# Exploring a minibinder interface with a DUF2384 protein

The target is a DUF2384 domain-containing protein from Chitinophaga, possibly just one domain of it. The site lies near its C-terminal end, where helices and loops present a mix of hydrophobic and charged side chains. All structures and binding outcomes here are computed predictions, not measurements.

Target sequence: MNASPVKGKSGKEEREKSFVKKGGGDLLDSFESILGLQTIMFTEKEKIVKRGISKEQLAAIKEVFEFDYNTLSDLLAVTDRTLHLKKGKETFSMIVSDRIMALVELYSYGYAVFGDKDLFHTWMKSPNRALGGRMPLEVIETHPGLLEVRSLIRKVRKGV

Starting 87-residue minibinder: MSQEEQIEENEEKYNELLNKKYGKKYKKLKKELKKAKKKKDKKKIKKEIKEVIDDFVHMDRVFLSNFYPEEEVEKRVKEQYKEFIKA

Predicted complex (target, then binder):
Amino acid sequence: MNASPVKGKSGKEEREKSFVKKGGGDLLDSFESILGLQTIMFTEKEKIVKRGISKEQLAAIKEVFEFDYNTLSDLLAVTDRTLHLKKGKETFSMIVSDRIMALVELYSYGYAVFGDKDLFHTWMKSPNRALGGRMPLEVIETHPGLLEVRSLIRKVRKGV
Amino acid sequence: MSQEEQIEENEEKYNELLNKKYGKKYKKLKKELKKAKKKKDKKKIKKEIKEVIDDFVHMDRVFLSNFYPEEEVEKRVKEQYKEFIKA
Repeated sequence: MNASPVKGKSGKEEREKSFVKKGGGDLLDSFESILGLQTIMFTEKEKIVKRGISKEQLAAIKEVFEFDYNTLSDLLAVTDRTLHLKKGKETFSMIVSDRIMALVELYSYGYAVFGDKDLFHTWMKSPNRALGGRMPLEVIETHPGLLEVRSLIRKVRKGV
Repeated sequence: MSQEEQIEENEEKYNELLNKKYGKKYKKLKKELKKAKKKKDKKKIKKEIKEVIDDFVHMDRVFLSNFYPEEEVEKRVKEQYKEFIKA
């Protein structure tokens, strides 16, 4: 009756035996790990960036934060072609992976501070006087702009 | 489209999201307050209502500050507060 213990497992366990098991901060393939990234130690984030973020990890990030590929292309400073040529576990360069990490940190923080993804998205896509009338989404294409937007998000917190 | 039209569209969308999120909480707590019998429970519910109102006003001010100087922001927040508690 029973399945051979060679795998000893259901199909669910086979999927759990995929190369990357969830348990540390270097996984970016679940809603929970992505949304909680802003609370993870820098050493774990650094390991992820140095290893390189994979296309499948980027796809999960895209889904969690509701990006489209045109937006990601602009934010990561890579072409749509470059994004689509990567498949599965293929990784992006350290430079591109570092930009992806910065976006995840910012968006996970923004989701947490606003308490609602749709409020945050609307704020990110609205012209902002503190940014010279530009949208935060436009401004975060550069590192100085990203830092400024992060500062604005912090000011949204009550009791700061 | 013009920046003015984008601002108006985003204001409407954001206001709808705020009222959906905080308005449901507010109405539910108001009903709970009417049903509460113990003074301790009423006091707790009144505190929760105040927190919901404060959160609504805060998040409204945050967004409107993107578009308007302080005096216009406060005028709009006051108007939207009146509509919020009326519903």

Below, residues numbered above 100 belong to the target and all others to the binder. The site includes helical Phe114, Leu119, Thr122, Trp123 and Val156, with Asp116, Ser126 to Arg129, and Lys158 in loops. The binder faces it with helices 1 and 2. Each design modifies the current lead, initially the starting sequence.

## 1. L18F+V62A

Leu18 in helix 1 rests against Leu119, and Val62 in helix 2 against Val156. The variant looks like a far worse binder than the current lead in the prediction. Both replacements keep their partners, but Phe63 loses Ser126 and Phe67 loses Pro127. Changing these hydrophobic side chains' sizes may disturb how helix 2 sits.

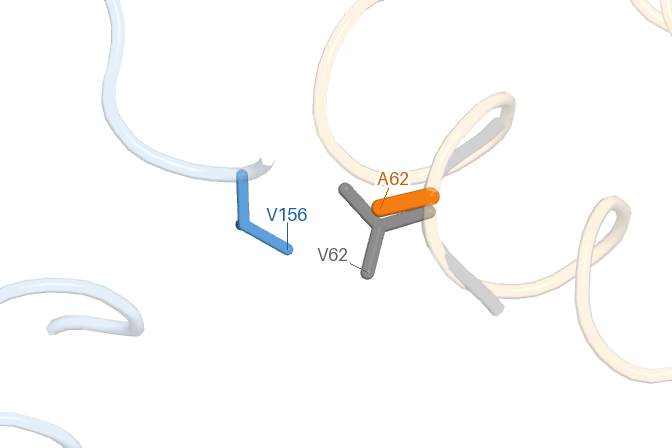
V62A beside target Val156, with the old binder overlaid on the new pose; old side chains are gray, new ones orange and target residues blue. These views use one predicted model apiece and draw its polar contacts as dashes; the discussion ignores those that don't recur across predictions.

## 2. Q3W+L17I+Y68H

Gln3 hydrogen-bonds to the Gly133 backbone, Leu17 contacts Asp118 and Leu119, and loop residue Tyr68 grazes Arg129. Predicted binding holds, and the lead stays. Trp3 lies against Pro127, Arg129 and Gly133, Ile17 trades Asp118 for Thr122, and His68 remains peripheral. Lys21 gains a salt bridge to Asp116 while Tyr14 and Leu18 lose their packing, so gains and losses may cancel.

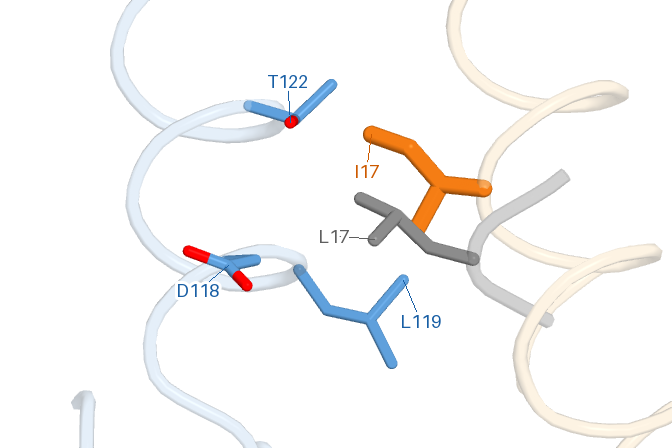
L17I with target Asp118, Leu119 and Thr122.

## 3. Q6Y+D54P+F67L

Gln6 has no stable partner, Asp54 brushes Lys158, and Phe67 covers Ser126 and Pro127. The swaps appear to have little effect on modeled binding and are not kept. Tyr6 reaches Pro127, Pro54 makes no lasting contact, and Leu67 only skims Arg129. The ring at 67 seems dispensable, although Tyr6 may compensate.

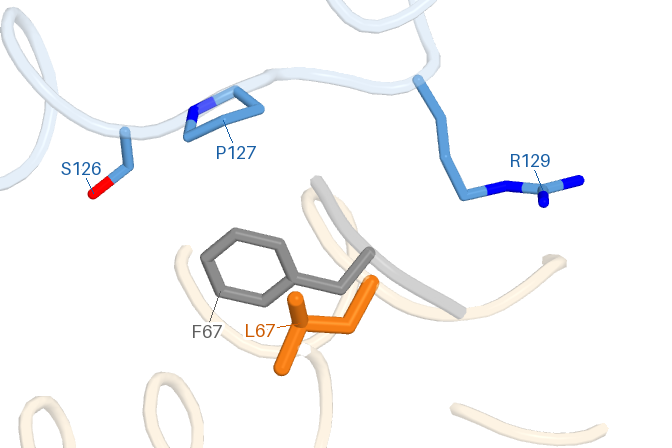
F67L with target Ser126, Pro127 and Arg129.

## 4. I7D+K13F+N66S

Ile7 contacts Pro127, and Lys13 grazes Thr122. Asn66 hydrogen-bonds to Trp123 and Asn128 and pairs backbones with Arg129. Computed binding is essentially unaffected, leaving the lead in place. Asp7 largely releases Pro127, while Phe13 settles against Thr122. Ser66 keeps the Asn128 and Arg129 links, suggesting that the hydrogen bond to Trp123 is replaceable.

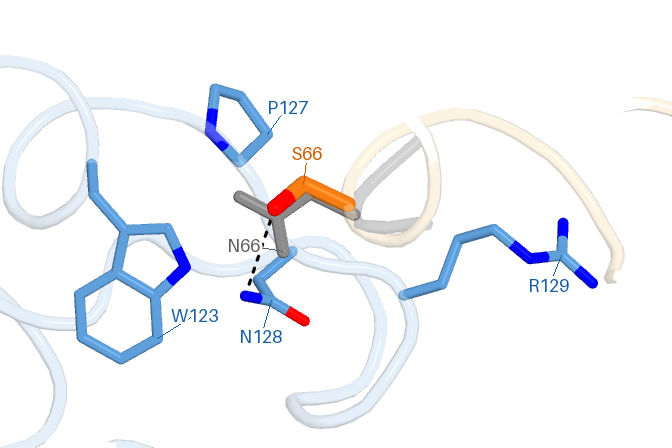
N66S with target Trp123, Asn128 and Arg129.

## 5. Y14M+V62L+S65G

Tyr14 lies against Leu119 and Thr122, Val62 meets Val156, and Ser65 is at the fringe near Arg129. The variant is expected to bind less strongly and is dropped. Met14 additionally reaches Trp123 and Leu62 retains Val156, but hydrogen bonds from Asn10 to Ser126 and Asn66 to Trp123 disappear. Glycine may also loosen helix 2.

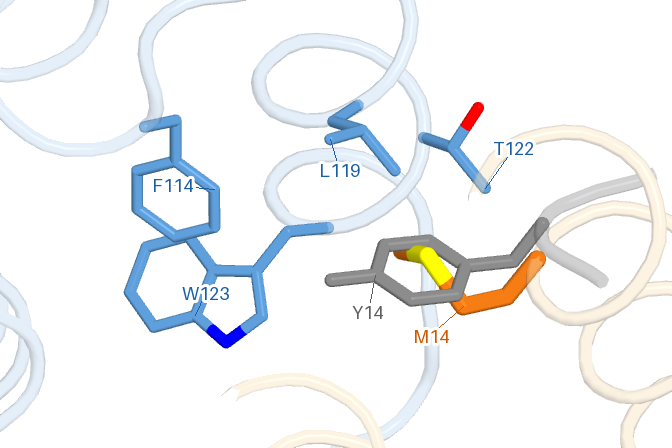
Y14M with target Leu119, Thr122 and Trp123.

## 6. S65T+N66L+F67D

At the end of helix 2, Ser65 skims Arg129, Asn66 hydrogen-bonds to Trp123 and Asn128, and Phe67 covers Ser126 and Pro127. Predicted binding is stronger, and this design becomes the current lead.

Leu66 nestles against Trp123 and Asn128, preserving the backbone bond to Arg129, while Thr65 and Asp67 make only glancing contacts. Phe63 gains Phe114 and Lys21 forms a salt bridge with Asp116, though Tyr14 loses its packing. Leucine plausibly suits the tryptophan's broad nonpolar ring, but no swap is isolated here.

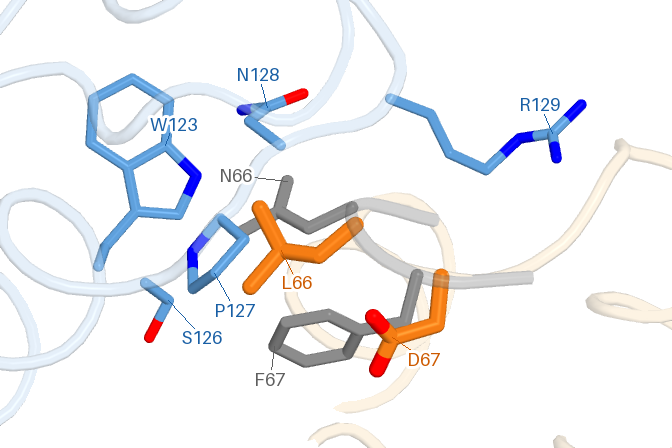
N66L and F67D with target Trp123, Pro127, Asn128 and Arg129.

## 7. K21L+H58Y+L66V

Lys21 pairs with Asp116 and contacts Leu119, His58 hydrogen-bonds to the Val156 backbone, and Leu66 meets Trp123 and Asn128. The model makes this a far worse binder than the lead. Tyr58 spreads across Val156 to Lys158, but Leu21 cannot form the salt bridge and the shorter Val66 misses Trp123. These losses may outweigh the added contact.

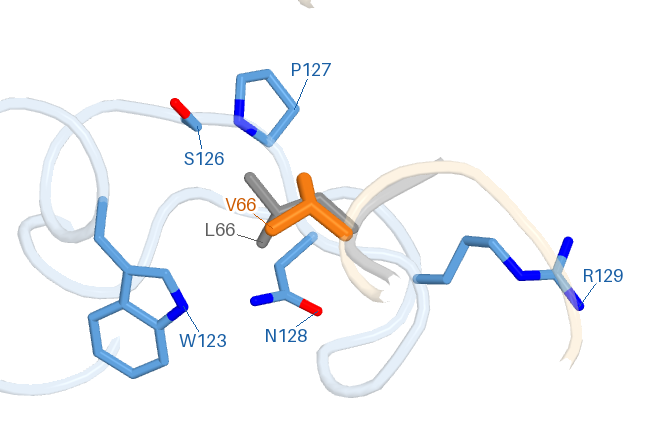
L66V with target Trp123, Asn128 and Arg129.

## 8. K21H+H58W+M59F

Lys21 and His58 hold their links to Asp116 and Val156, and Met59 lies against Phe114. Predicted binding worsens sharply. His21 scarcely reaches Asp116 or Leu119. Trp58 keeps the backbone bond and contacts Phe114 and Lys158, while Phe59 turns to Leu119 and Phe63 loses Phe114. The bulky rings may crowd this patch, compounding the lost salt bridge.

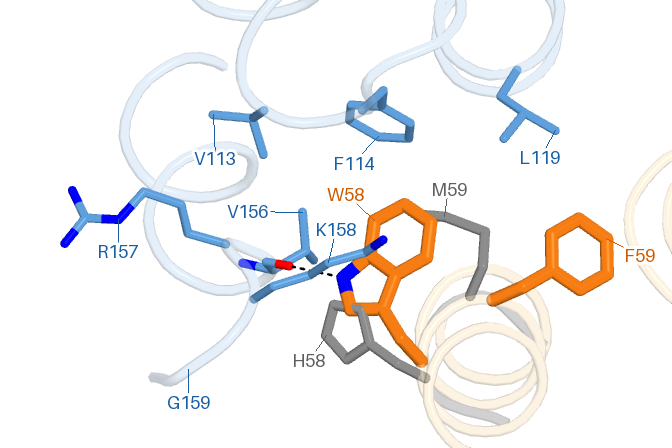
H58W and M59F with target Phe114, Leu119, Val156 and Lys158.

## 9. L17R+L66F+D67E

Leu17 spans Asp118, Leu119 and Thr122, Leu66 meets Trp123 and Asn128, and Asp67 skirts Pro127 and Arg129. The swaps appear to impair modeled binding severely. No reliable pose emerges, so contacts cannot explain why. A charge beside Leu119 or an oversized ring beside Trp123 could be responsible.

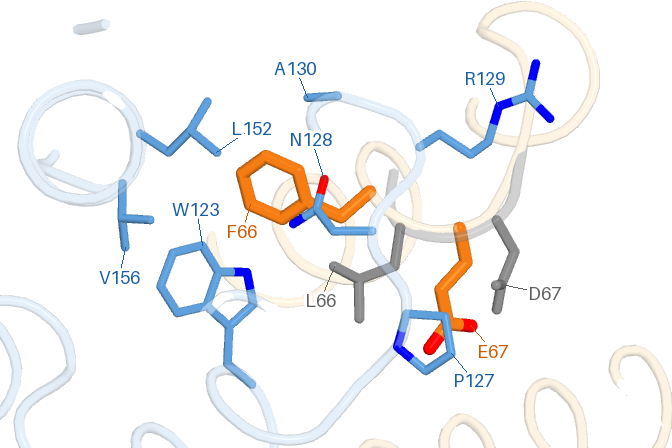
L66F and D67E with target Trp123, Pro127, Asn128 and Arg129.

## 10. F63D+L66V

Phe63 sits among Phe114, Leu119, Thr122 and Trp123, with Leu66 alongside at Trp123 and Asn128. Computed binding is greatly diminished, and the binder's placement becomes uncertain. Burying aspartate in this hydrophobic patch is probably costly, although Val66 also featured in the large decline of design 7.

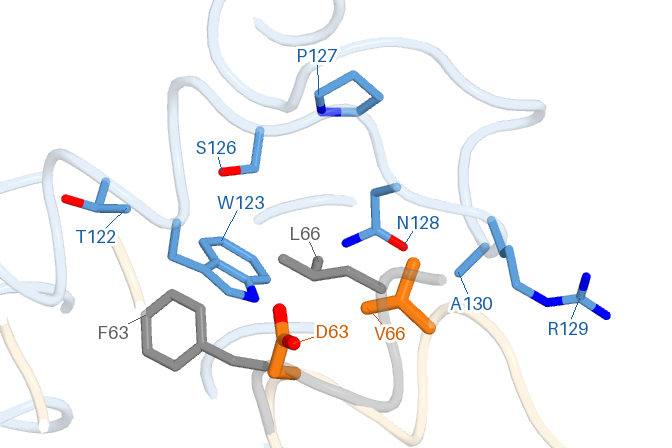
L66V and F63D overlaid on the earlier pose, with target Thr122, Trp123 and Asn128.

## 11. L18A+E48D

Leu18 now only brushes Leu119, and Glu48 in helix 2 has no regular target partner. The variant is predicted to bind more strongly and becomes the current lead, keeping the swaps from design 6. Neither new residue makes lasting contact, but Asn10 now rests against Ser126 and Tyr14 regains Leu119. Less bulk at 18 may let helix 1 settle, consistent with the decline in the Phe18 design, though Asp48 could contribute.

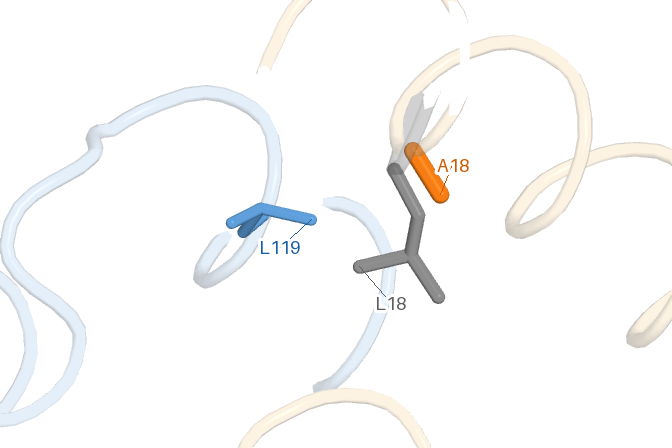
L18A near target Leu119.

## 12. Q6R+I7L+M59L

Gln6 contacts Pro127, Ile7 has no stable partner, and Met59 bridges Phe114 and Leu119. Modeled binding is much weaker than in the lead. Arg6 keeps Pro127, Leu7 stays unengaged, and Leu59 retains only Leu119. The binder shifts, giving Tyr14 new hydrogen bonds but breaking the salt bridge from Asp55 to Lys158. As in design 8, replacing methionine costs its Phe114 contact, suggesting that its flexible chain fits better.

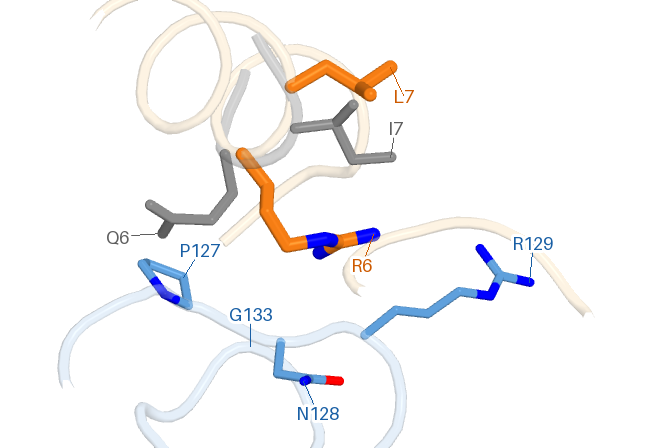
Q6R and I7L near target Pro127 and Arg129, with the old binder overlaid on the new pose.

## 13. F63M+L66N+P69E

Phe63 fills the hydrophobic patch, Leu66 meets Trp123 and Asn128, and loop residue Pro69 leans against Arg129. The variant looks like a worse binder in the prediction. Asn66 restores the original hydrogen bonds and Glu69 adds a salt bridge to Arg129, but Met63 loses Phe114 and Leu119. Polar gains apparently do not repay the lost hydrophobic packing.

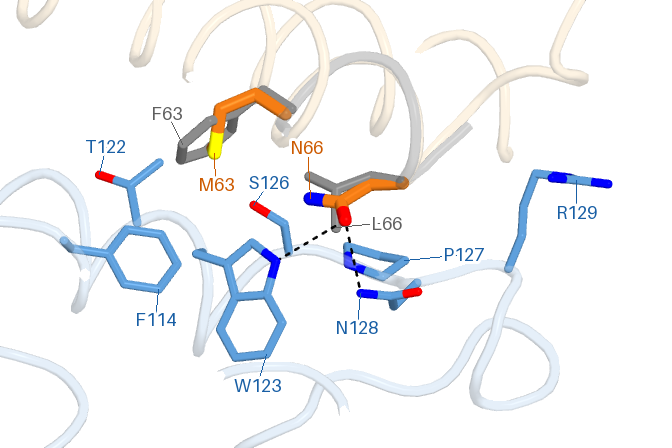
L66N and F63M with target Phe114, Thr122, Trp123 and Asn128.

## 14. L66A+P69M

Leu66 contacts Trp123 and Asn128, while Pro69 sits against Arg129. Expected binding falls steeply. Met69 keeps Arg129, and Ala66 keeps Asn128 and the backbone bond but cannot reach Trp123. The binder moves, gaining polar contacts elsewhere while separating Asp55 from Lys158. Leucine's reach may help hold the pose, as may proline's rigidity.

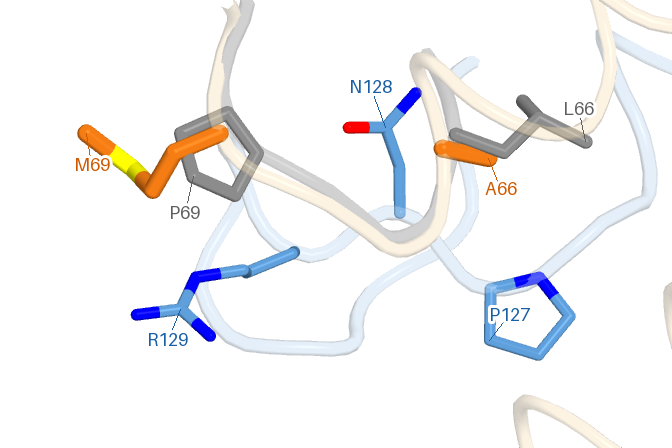
L66A and P69M with target Pro127, Asn128 and Arg129, the old binder overlaid on the new pose.

## 15. N10W+Y14R+F63M

Asn10 contacts Ser126, Tyr14 meets Leu119, and Phe63 occupies the hydrophobic patch. The swaps appear to impair predicted binding greatly, leaving no dependable pose to interpret. Met63 still allowed a pose in design 13, so bulk at 10 or charge at 14 may add to the damage.

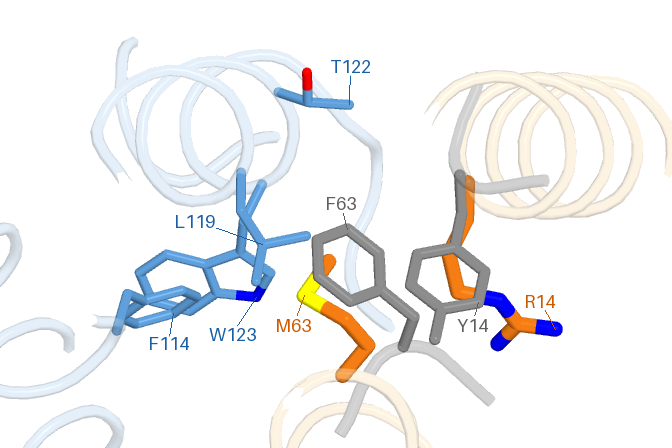
F63M and Y14R with target Phe114, Leu119, Thr122 and Trp123.

## The resulting binder

Design 11 is the overall best, carrying L18A+E48D+S65T+N66L+F67D. It is predicted to bind better than the start, with a confidently modeled interface.

Final sequence: MSQEEQIEENEEKYNELANKKYGKKYKKLKKELKKAKKKKDKKKIKKDIKEVIDDFVHMDRVFLTLDYPEEEVEKRVKEQYKEFIKA

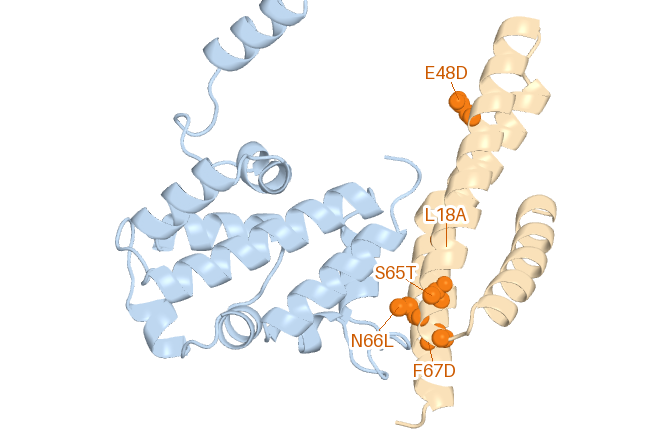
The final complex, with the target pale blue, the binder pale orange and side chains that differ from the start as orange spheres.

## What this target wants

Because the swaps come in groups, individual preferences remain inferences. The predictions favor a hydrophobic center on helix 2: aromatic Phe63 against Phe114, Leu119, Thr122 and Trp123, flexible Met59 beside it, and compact Val62 at Val156. Position 66 favors leucine, long enough to reach Trp123 while its backbone bonds to Arg129.

On helix 1, they favor Tyr14 and Leu17 against Leu119, with a small side chain at 18. Around the rim, they favor complementary charges, Lys21 for Asp116 and Asp55 for Lys158, along with His58 bonding to the Val156 backbone. Positions 3 and 67 seem more permissive.

The predictions argue against charges at 14, 17 or 63, larger rings at 58 and 59, and shrinking or enlarging Leu66. Extra contacts at the edges do not appear to make up for a disturbed center.